# Mutating an antibody Fv against a staphylococcal regulator

The target is a helix-turn-helix transcriptional regulator from Staphylococcus: MSEVIVKKEPVTLKVLRAKHNYTQAQAGAKVGVSGDVWHNWEKGKTFPNIPQLQRIEKEYDVTYNDIIFLTNNNG

The starting Fv, with heavy (HC) and light (LC) chains each numbered sequentially: VH: QVQLQQPGAEVVKPGASVRLSCKASGYTFTYAAINWVKQRPGQGLEWIGNIWPSNGNTNHNEKFKSKATLTADTSSSTAYMQLSSLTSDDSAVYYCARSRGPLLGLDYWGQGTTLTVSS VL: DVQMTQSPASLSVSVGETVTITCRASENIKGYVAWYQQKQGKSPQLLVYAASRLAAGVPSRFSGSGSGTQYSLKINSLQSEDFGSYYCQHTSTVSGTFGSGTKLEIK

Co-folded model of the target and the binder:
């Protein structure tokens, strides 16, 4: 547990998941989606909708501005 | 910190082409799209298109599909828009702006390039 | 193609008043709306994203709301620095249609 008060650098969803030692299935379950949906978010193929974003912010204690959404990493 | 630098003005002749630049700094260039927006004097904002520098994918407003060609140079963190077959209707301010995804809007804007197509 | 119908086209209001600007989308756009302020002679600045989220540094007197096809920007207790033009935008990875704009003049 760190009260590290960094100047917030945005993090990817993959990094956010890794901080919790979650698999993609576990990470997805925390916000009510499948591991495949979480995987697609991590790859930038799809994006969370507004309710899903709110769950991510709540369950992972982050804000939307703190998250990097990779928008096209299949290129 | 995040900045999009555009030249302030360009003057060109009708029928010519011009390439407008947008140099990004203060963030990882491939993590966001660059959008281009037109504004004629006294008029509103008109979306031209975007480019995703990570893979070079582009999207256009249909109105501008044959007018504008969007490219990006990741080594210099610079996006370009080439406008072809210029007419007086192309005289406008052209902005570049950054988007980090479909929900975040255009969070940083360049100062705009005023393009004048002189007759 | 999603069309964004913005109203009113202009307003003259006094400092301290509350202003509401609306945008209607031609189809359900599920909160994919941003709002911008453009002061005369300046670049637009993001005010609101995701229909209701304030951008960094935006005063809390600004708020966005709406769902489906109807979205609004509200300015509580208008300040003299708030005059200018306001635009809604349907946001997506493949397009970015703007509303026609609302010019807000301080009376």
């Amino acid at each position: 547990m760190s009260e590290v008060i960094v100047k917030k650098e945005p993090v990817t969803l993959k990094v956010l998941r890794a901080k919790h030692n979650y698999t993609q299935a576990q990470a997805g379950a925390k916000v009510g989606v499948s591991g495949d949906v979480w995987h697609n978010w991590e790859k930038g193929k799809t994006f969370p909708n507004i309710p899903q974003l709110q769950r991510i912010e709540k369950e992972y204690d982050v804000t939307y501005n703190d998250i990097i959404f990779l928008t096209n990493n299949n290129g | 910190q995040v900045q999009l630098q555009q030249p302030g003005a360009e003057v060109v002749k009708p029928g010519a082409s011009v390439r407008l630049s947008c140099k990004a700094s203060g963030y990882t260039f491939t993590y966001a799209a660059i959008n281009w927006v037109k504004q004629r004097p006294g008029q509103g904002l008109e979306w031209i298109g975007n480019i995703w520098p990570s893979n070079g994918n582009t999207n256009h407003n249909e109105k501008f599909k044959s007018k504008a060609t969007l490219t990006a140079d990741t080594s210099s963190s610079t996006a370009y828009m080439q406008l072809s077959s210029l007419t007086s209707d192309d005289s406008a301010v052209y902005y570049c702006a950054r988007s980090r995804g479909p929900l975040l809007g255009l969070d940083y804007w360049g100062q705009g390039t005023t393009l004048t197509v002189s007759s | 193609d999603v069309q964004m119908t913005q109203s009113p086209a202009s307003l003259s209001v006094s400092v301290g008043e509350t202003v509401t600007i609306t945008c209607r989308a031609s189809e359900n756009i599920k909160g994919y709306v941003a709002w911008y302020q453009q002061k005369q002679g300046k670049s637009p600045q993001l005010l609101v994203y995701a229909a209701s989220r304030l951008a960094a540094g935006v005063p809390s007197r600004f708020s966005g709301s709406g769902s489906g096809t109807q979205y609004s920007l509200k300015i509580n207790s208008l300040q003299s620095e708030d005059f200018g033009s306001y635009y809604c935008q349907h946001t997506s990875t493949v397009s970015g249609t703007f509303g026609s704009g609302t010019k807000l003049e301080i009376k």

Every structure and binding effect here is a computational prediction, with no experimental measurement behind it.

## Design 1

Q: Imagine adding HC p.Ser54Glu and LC p.Gly31Leu to the starting Fv, our first working design. HC Ser54 grazes target Asn72, and LC Gly31 grazes target Ile50. How does affinity compare?

A: Predicted affinity is lower, so both mutations are dropped. No reliable pose emerges to explain why, though larger side chains may fit poorly at these edges of the interface.

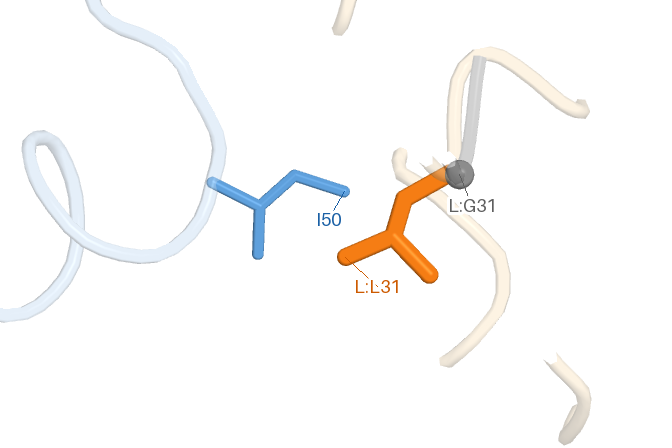
LC p.Gly31Leu is overlaid on the earlier pose near target Ile50, with the old residue gray, the new orange and the target blue. Each close-up shows one of several predicted models, with close polar atoms joined by dashes; the description keeps to bonds found in a majority of the models.

## Design 2

Q: HC Gly101, in CDR-H3, brushes target Phe47, while LC Tyr32, in CDR-L1, brushes target Pro48 and Asn49. With HC p.Gly101Pro and LC p.Tyr32Pro, does the Fv bind less or more avidly?

A: Far more avidly, by prediction, and this becomes the working design. HC Pro101 rests against target Phe47, Phe69 and Thr71 and makes a backbone hydrogen bond to target Tyr64. LC Pro32 skims target Ile50. HC Ser54 and the HC Thr30 backbone gain hydrogen bonds to target Thr71, while HC Leu103 and HC Leu104 lose their packing against target Ile50 and Tyr64, respectively.

Proline plausibly stiffens CDR-H3 while offering a nonpolar ring to the target's aromatics, but either mutation could contribute.

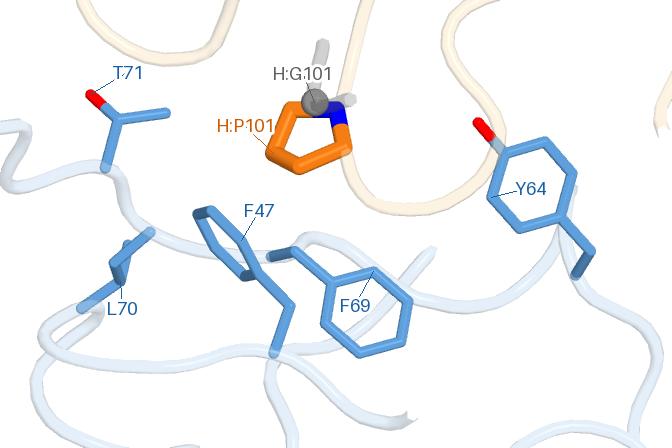
HC p.Gly101Pro appears with target Phe47, Tyr64, Phe69, Leu70 and Thr71.

## Design 3

Q: HC Pro101 now lies against target Phe47, Phe69 and Thr71, and LC Arg53, in CDR-L2, forms a salt bridge with target Glu57. What do HC p.Pro101Val and LC p.Arg53Thr do to the interaction?

A: They are predicted to loosen it greatly, and the working design stays. The new contacts are uncertain. Valine lacks proline's backbone constraint and threonine lacks arginine's charge, so either loss may matter.

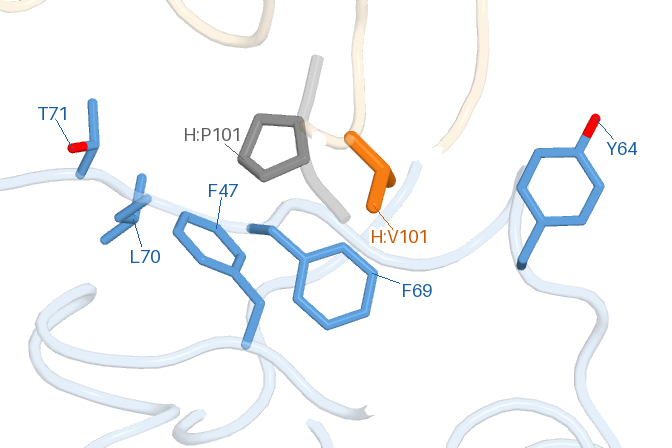
HC p.Pro101Val appears with target Phe47, Tyr64, Phe69, Leu70 and Thr71.

## Design 4

Q: The HC Thr30 backbone hydrogen-bonds to target Thr71, and HC Pro102 nestles against target Phe47, Tyr64 and Phe69. Does a design with HC p.Thr30Asp and HC p.Pro102Tyr bind more tightly?

A: No, modelled binding is much weaker, and neither mutation is kept. The Fv cannot be placed with confidence. Tyrosine may be too large for the space among those aromatics, although the added negative charge could also hurt.

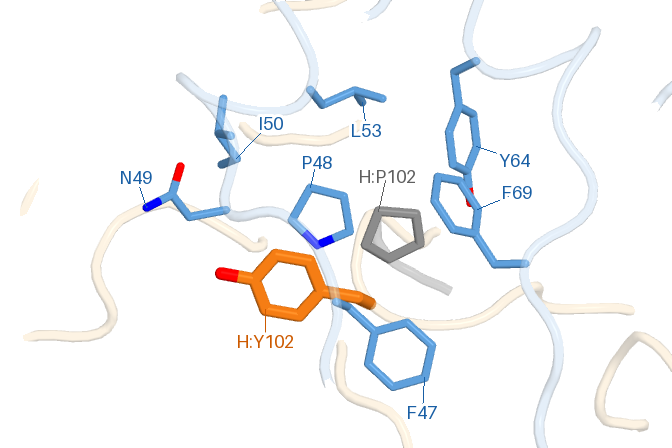
HC p.Pro102Tyr is shown among target residues including Phe47, Tyr64 and Phe69.

## Design 5

Q: HC Asn57, in CDR-H2, lightly touches target Asn73 and Asn74, while HC Pro101 meets target Phe47, Phe69 and Thr71. Do HC p.Asn57Asp and HC p.Pro101Asn improve affinity?

A: No, computed affinity drops sharply, so the working design stands. Without a dependable pose, we can only suspect that a polar, more flexible asparagine suits the aromatic patch poorly. The aspartate's share is unknown.

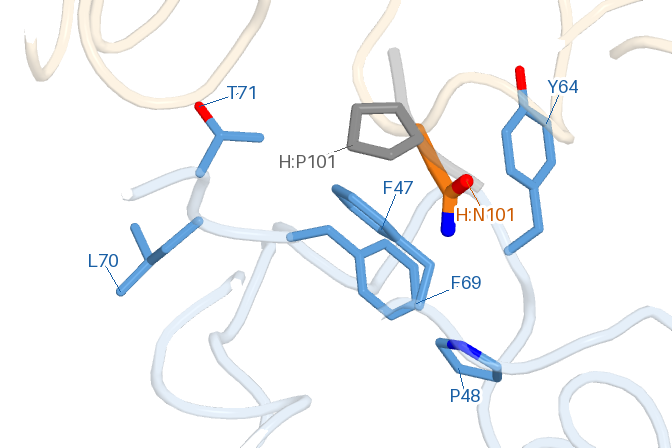
HC p.Pro101Asn is shown among target residues including Phe47, Phe69 and Thr71.

## Design 6

Q: In CDR-H2, HC Trp52 leans on target Thr71 and HC Asn55 skims target Asn72 through Asn74. In CDR-H3, HC Gly105 has no lasting contact. Are HC p.Trp52Tyr, HC p.Asn55Ser and HC p.Gly105Pro an improvement?

A: Yes, a predicted improvement, and all three enter the working design. HC Tyr52 packs against target Leu70, HC Ser55 grazes target Asn74, and HC Pro105 grazes target Tyr64. Target Leu70 gains HC Pro101 as a partner and loses HC Tyr31, while HC Pro102 picks up target Pro48. The hydrogen bonds to target Thr71 disappear, with HC Ser54 now bonding to target Asn72 and Asn74.

A smaller aromatic and a stiffer CDR-H3 may let the loops settle more snugly, though the contributions cannot be separated.

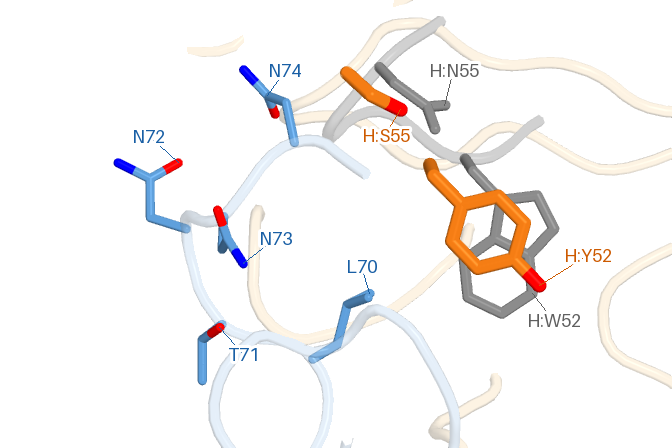
HC p.Trp52Tyr and HC p.Asn55Ser appear beside target Leu70 through Asn74.

## Design 7

Q: HC Pro101 contacts target Phe47 and Leu70, HC Leu104 brushes target Tyr64, and LC Arg53 pairs with target Glu57. Picture HC p.Pro101Leu, HC p.Leu104Val and LC p.Arg53Thr together. How does affinity compare?

A: Expected affinity is far lower, and we keep the working design. No convincing pose is found. Leucine is nonpolar like proline, so the cost may lie in loop shape or in the missing salt bridge.

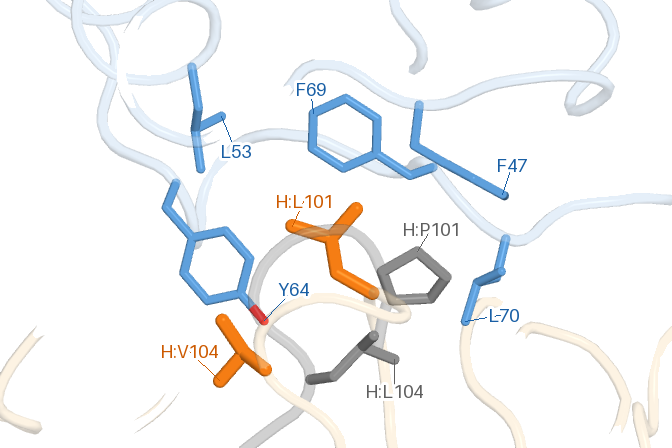
HC p.Pro101Leu and HC p.Leu104Val appear with target Phe47, Leu53, Tyr64, Phe69 and Leu70.

## Design 8

Q: HC Asn57, LC Val33 and LC Val94 have no persistent target contact in the working design. With HC p.Asn57Lys, LC p.Val33Leu and LC p.Val94Asp, does it bind less or more avidly?

A: About equally avidly, by prediction, and the mutations are left behind. The new residues make no lasting contact either, which probably explains why even added charges are tolerated.

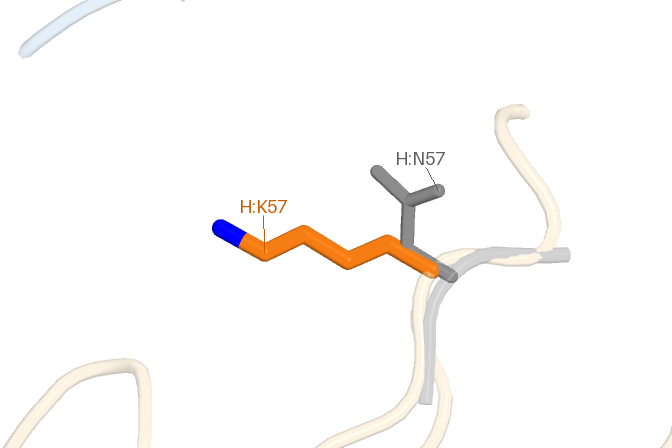
HC p.Asn57Lys is shown with no target residue near enough to draw.

## Design 9

Q: HC Arg100 packs against target Tyr64, makes a backbone hydrogen bond to it, and also bonds to target Asn65 and the target Ile67 backbone. HC Ser54 bonds to target Asn72 and Asn74, and HC Leu104 grazes target Tyr64. What do HC p.Ser54Asn, HC p.Arg100Tyr and HC p.Leu104Glu do?

A: They loosen the modelled interaction and are set aside. HC Tyr100 holds target Tyr64 and Asn65 but loses Ile67. HC Asn54 only skims target Leu70, Asn72 and Asn73, and HC Glu104 grazes target Tyr64. The lost hydrogen bonds may outweigh the backbone bonds that HC Pro101 and HC Leu103 gain to target Tyr64.

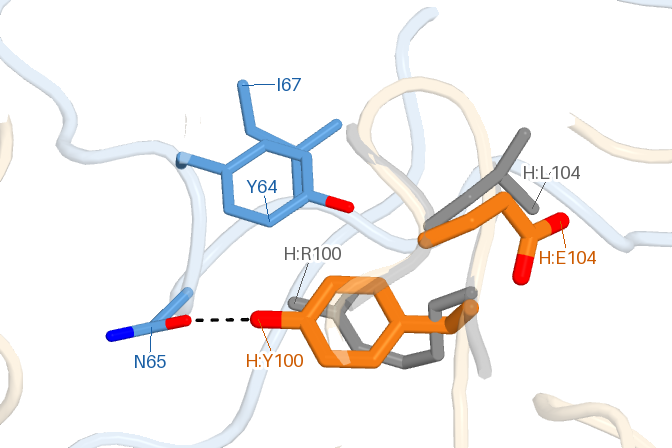
HC p.Arg100Tyr and HC p.Leu104Glu appear with target Tyr64, Asn65 and Ile67.

## Design 10

Q: HC Ala32 just reaches target Leu70, HC Arg100 engages target Tyr64, Asn65 and Ile67, and LC Arg53 pairs with target Glu57. Do HC p.Ala32Pro, HC p.Arg100Leu and LC p.Arg53Ile give tighter binding?

A: No, predicted binding is far weaker, leaving the working design unchanged. The pose is unresolved, but hydrocarbon side chains cannot replace either arginine's polar interactions, and proline might also distort CDR-H1.

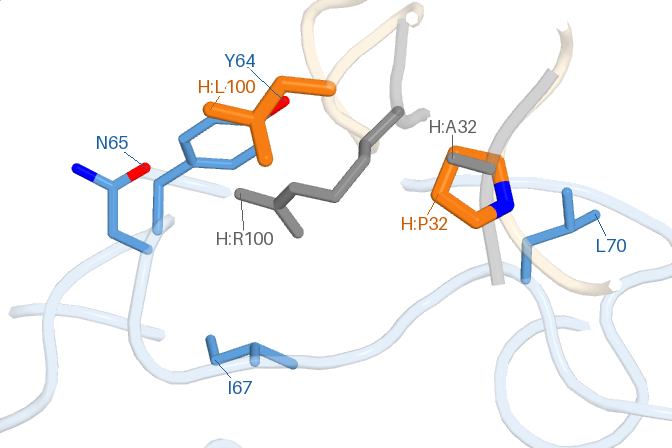
HC p.Arg100Leu and HC p.Ala32Pro are overlaid on the earlier pose beside target Tyr64, Asn65, Ile67 and Leu70.

## Design 11

Q: HC Leu104 brushes target Tyr64, and LC Thr93, in CDR-L3, rests on target Phe47. Do HC p.Leu104Trp and LC p.Thr93Asn improve affinity?

A: No, computed affinity is roughly steady, and the working design remains. HC Trp104 packs against target Phe47 while LC Asn93 lets go of it, and HC Pro101 regains target Phe69. The gains and the loss may cancel.

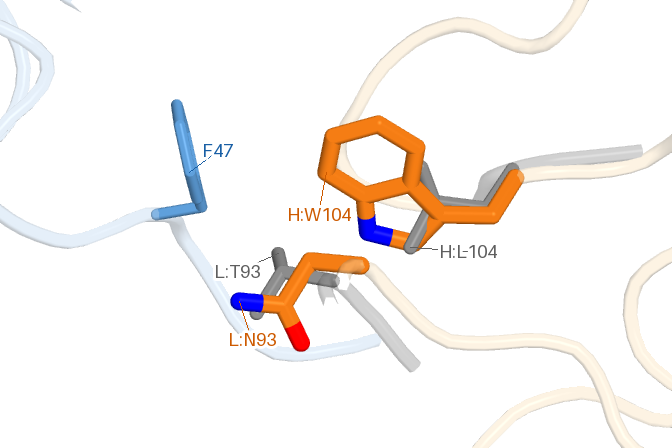
HC p.Leu104Trp and LC p.Thr93Asn appear with target Phe47.

## Design 12

Q: HC Tyr31 lies on target Ile68, HC Pro102 on target Pro48, Tyr64 and Phe69, and HC Leu103 on target Leu53 and Tyr64. Are HC p.Tyr31Gly, HC p.Pro102Phe and HC p.Leu103Val an improvement?

A: No, they are a large predicted regression and are discarded. No trustworthy pose results. Phenylalanine may crowd the proline's site, while glycine and valine offer less surface for packing.

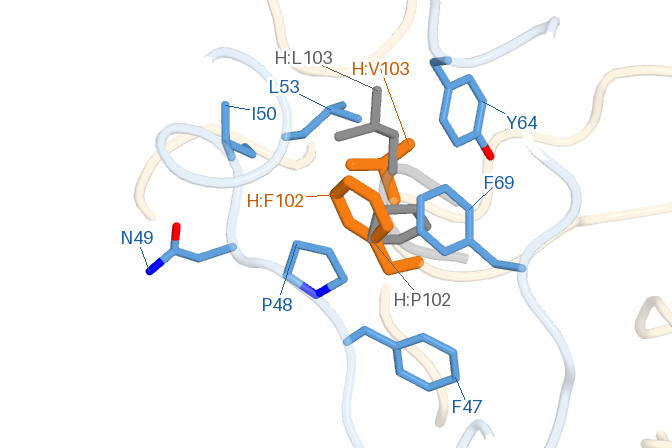
HC p.Pro102Phe and HC p.Leu103Val are shown among target residues including Pro48, Leu53, Tyr64 and Phe69.

## Design 13

Q: Imagine only HC p.Tyr31Gly and HC p.Leu103Tyr, replacing the ring on target Ile68 and the leucine on target Leu53 and Tyr64. How does affinity compare?

A: Predicted affinity is much lower, so neither is adopted. HC Gly31 loses target Ile68 and merely grazes target Leu70. HC Tyr103 keeps the leucine's partners and adds target Ile50. Losing the CDR-H1 side chain is a plausible cause, but the bulkier HC Tyr103 may also fit less well despite touching more.

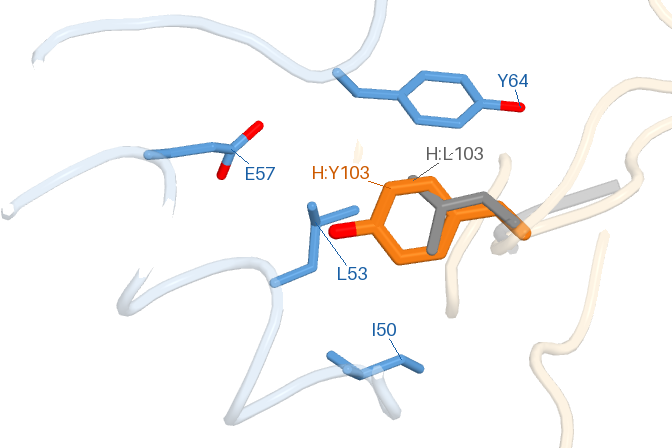
HC p.Leu103Tyr appears with target Ile50, Leu53, Glu57 and Tyr64.

## Design 14

Q: HC Arg100 bonds to target Tyr64, Asn65 and Ile67, and LC Arg53 bridges to target Glu57. With HC p.Arg100Asn and LC p.Arg53Gly, does the Fv bind less or more avidly?

A: Far less avidly, by prediction, and the working design holds. The new contacts cannot be assigned reliably. Asparagine is polar but probably too short to stand in for arginine, and glycine cannot form the salt bridge.

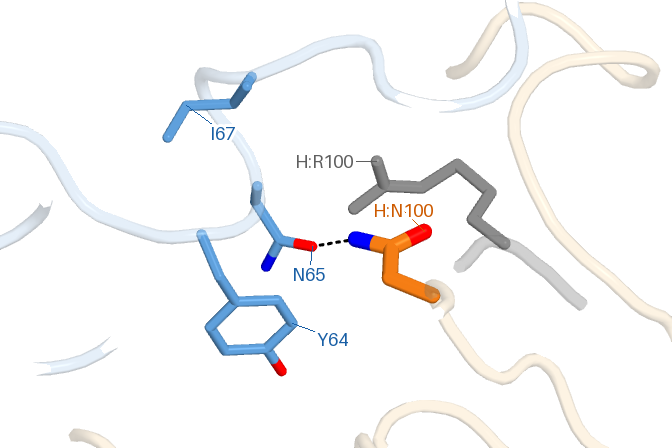
HC p.Arg100Asn appears with target Tyr64, Asn65 and Ile67.

## Design 15

Q: HC Tyr31 covers target Ile68, and HC Arg100 spans target Tyr64, Asn65 and Ile67. What do HC p.Tyr31Thr and HC p.Arg100Val do to the interaction?

A: They are expected to loosen it greatly and are not kept. HC Thr31 still packs against target Ile68. HC Val100 retains the packing and backbone bond with target Tyr64 but loses the bonds to target Asn65 and Ile67. That loss is the likelier cause, though neither mutation is tested alone.

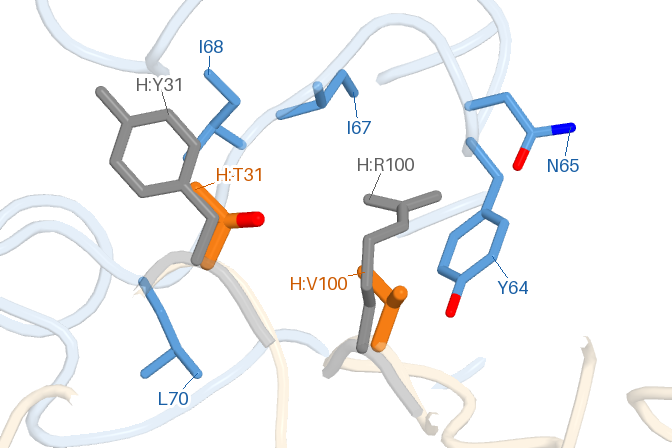
HC p.Arg100Val and HC p.Tyr31Thr appear with target Tyr64, Asn65, Ile67, Ile68 and Leu70.

## What this target wants

Design 6 is the best overall, with far better predicted binding than the start. It carries HC p.Trp52Tyr, HC p.Asn55Ser, HC p.Gly101Pro, HC p.Gly105Pro and LC p.Tyr32Pro.

Its sequence is: VH: QVQLQQPGAEVVKPGASVRLSCKASGYTFTYAAINWVKQRPGQGLEWIGNIYPSSGNTNHNEKFKSKATLTADTSSSTAYMQLSSLTSDDSAVYYCARSRPPLLPLDYWGQGTTLTVSS VL: DVQMTQSPASLSVSVGETVTITCRASENIKGPVAWYQQKQGKSPQLLVYAASRLAAGVPSRFSGSGSGTQYSLKINSLQSEDFGSYYCQHTSTVSGTFGSGTKLEIK

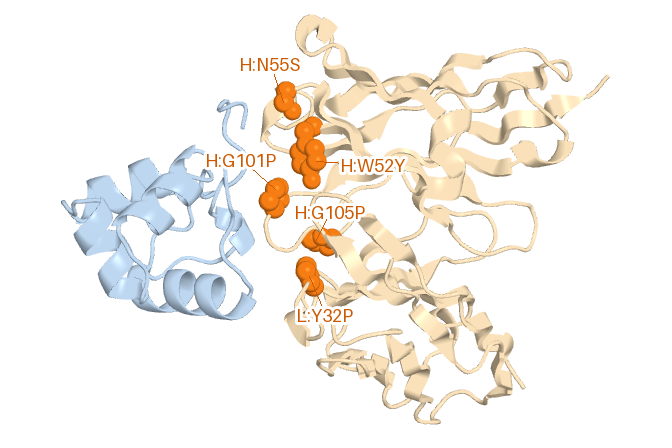
The final complex shows the target in pale blue, the binder in pale orange and the mutated side chains as orange spheres.

The predictions favor a proline-rich CDR-H3 against the target's nonpolar surface. HC Pro101 meets target Phe47 and Leu70, HC Pro102 meets target Pro48, Tyr64 and Phe69, and aliphatic HC Leu103 meets target Leu53 and Tyr64. Around them, aromatic HC Tyr31, HC Tyr52 and LC Tyr49 cover target Ile68, Leu70 and Tyr64, respectively, and LC Thr93 rests on target Phe47.

They also favor long, charged arginines at HC 100, for target Asn65 and the Ile67 backbone, and at LC 53, for target Glu57. Small, polar HC Ser54 serves target Asn72 and Asn74.

Because the mutations come in groups, advice on single positions is inference. The predictions suggest avoiding any replacement of HC Pro101 or either arginine, large aromatics at HC 102, and glycine at HC 31. The mutations tried together at HC 57, LC 33 and LC 94, away from the target, appear tolerated but bring no predicted gain.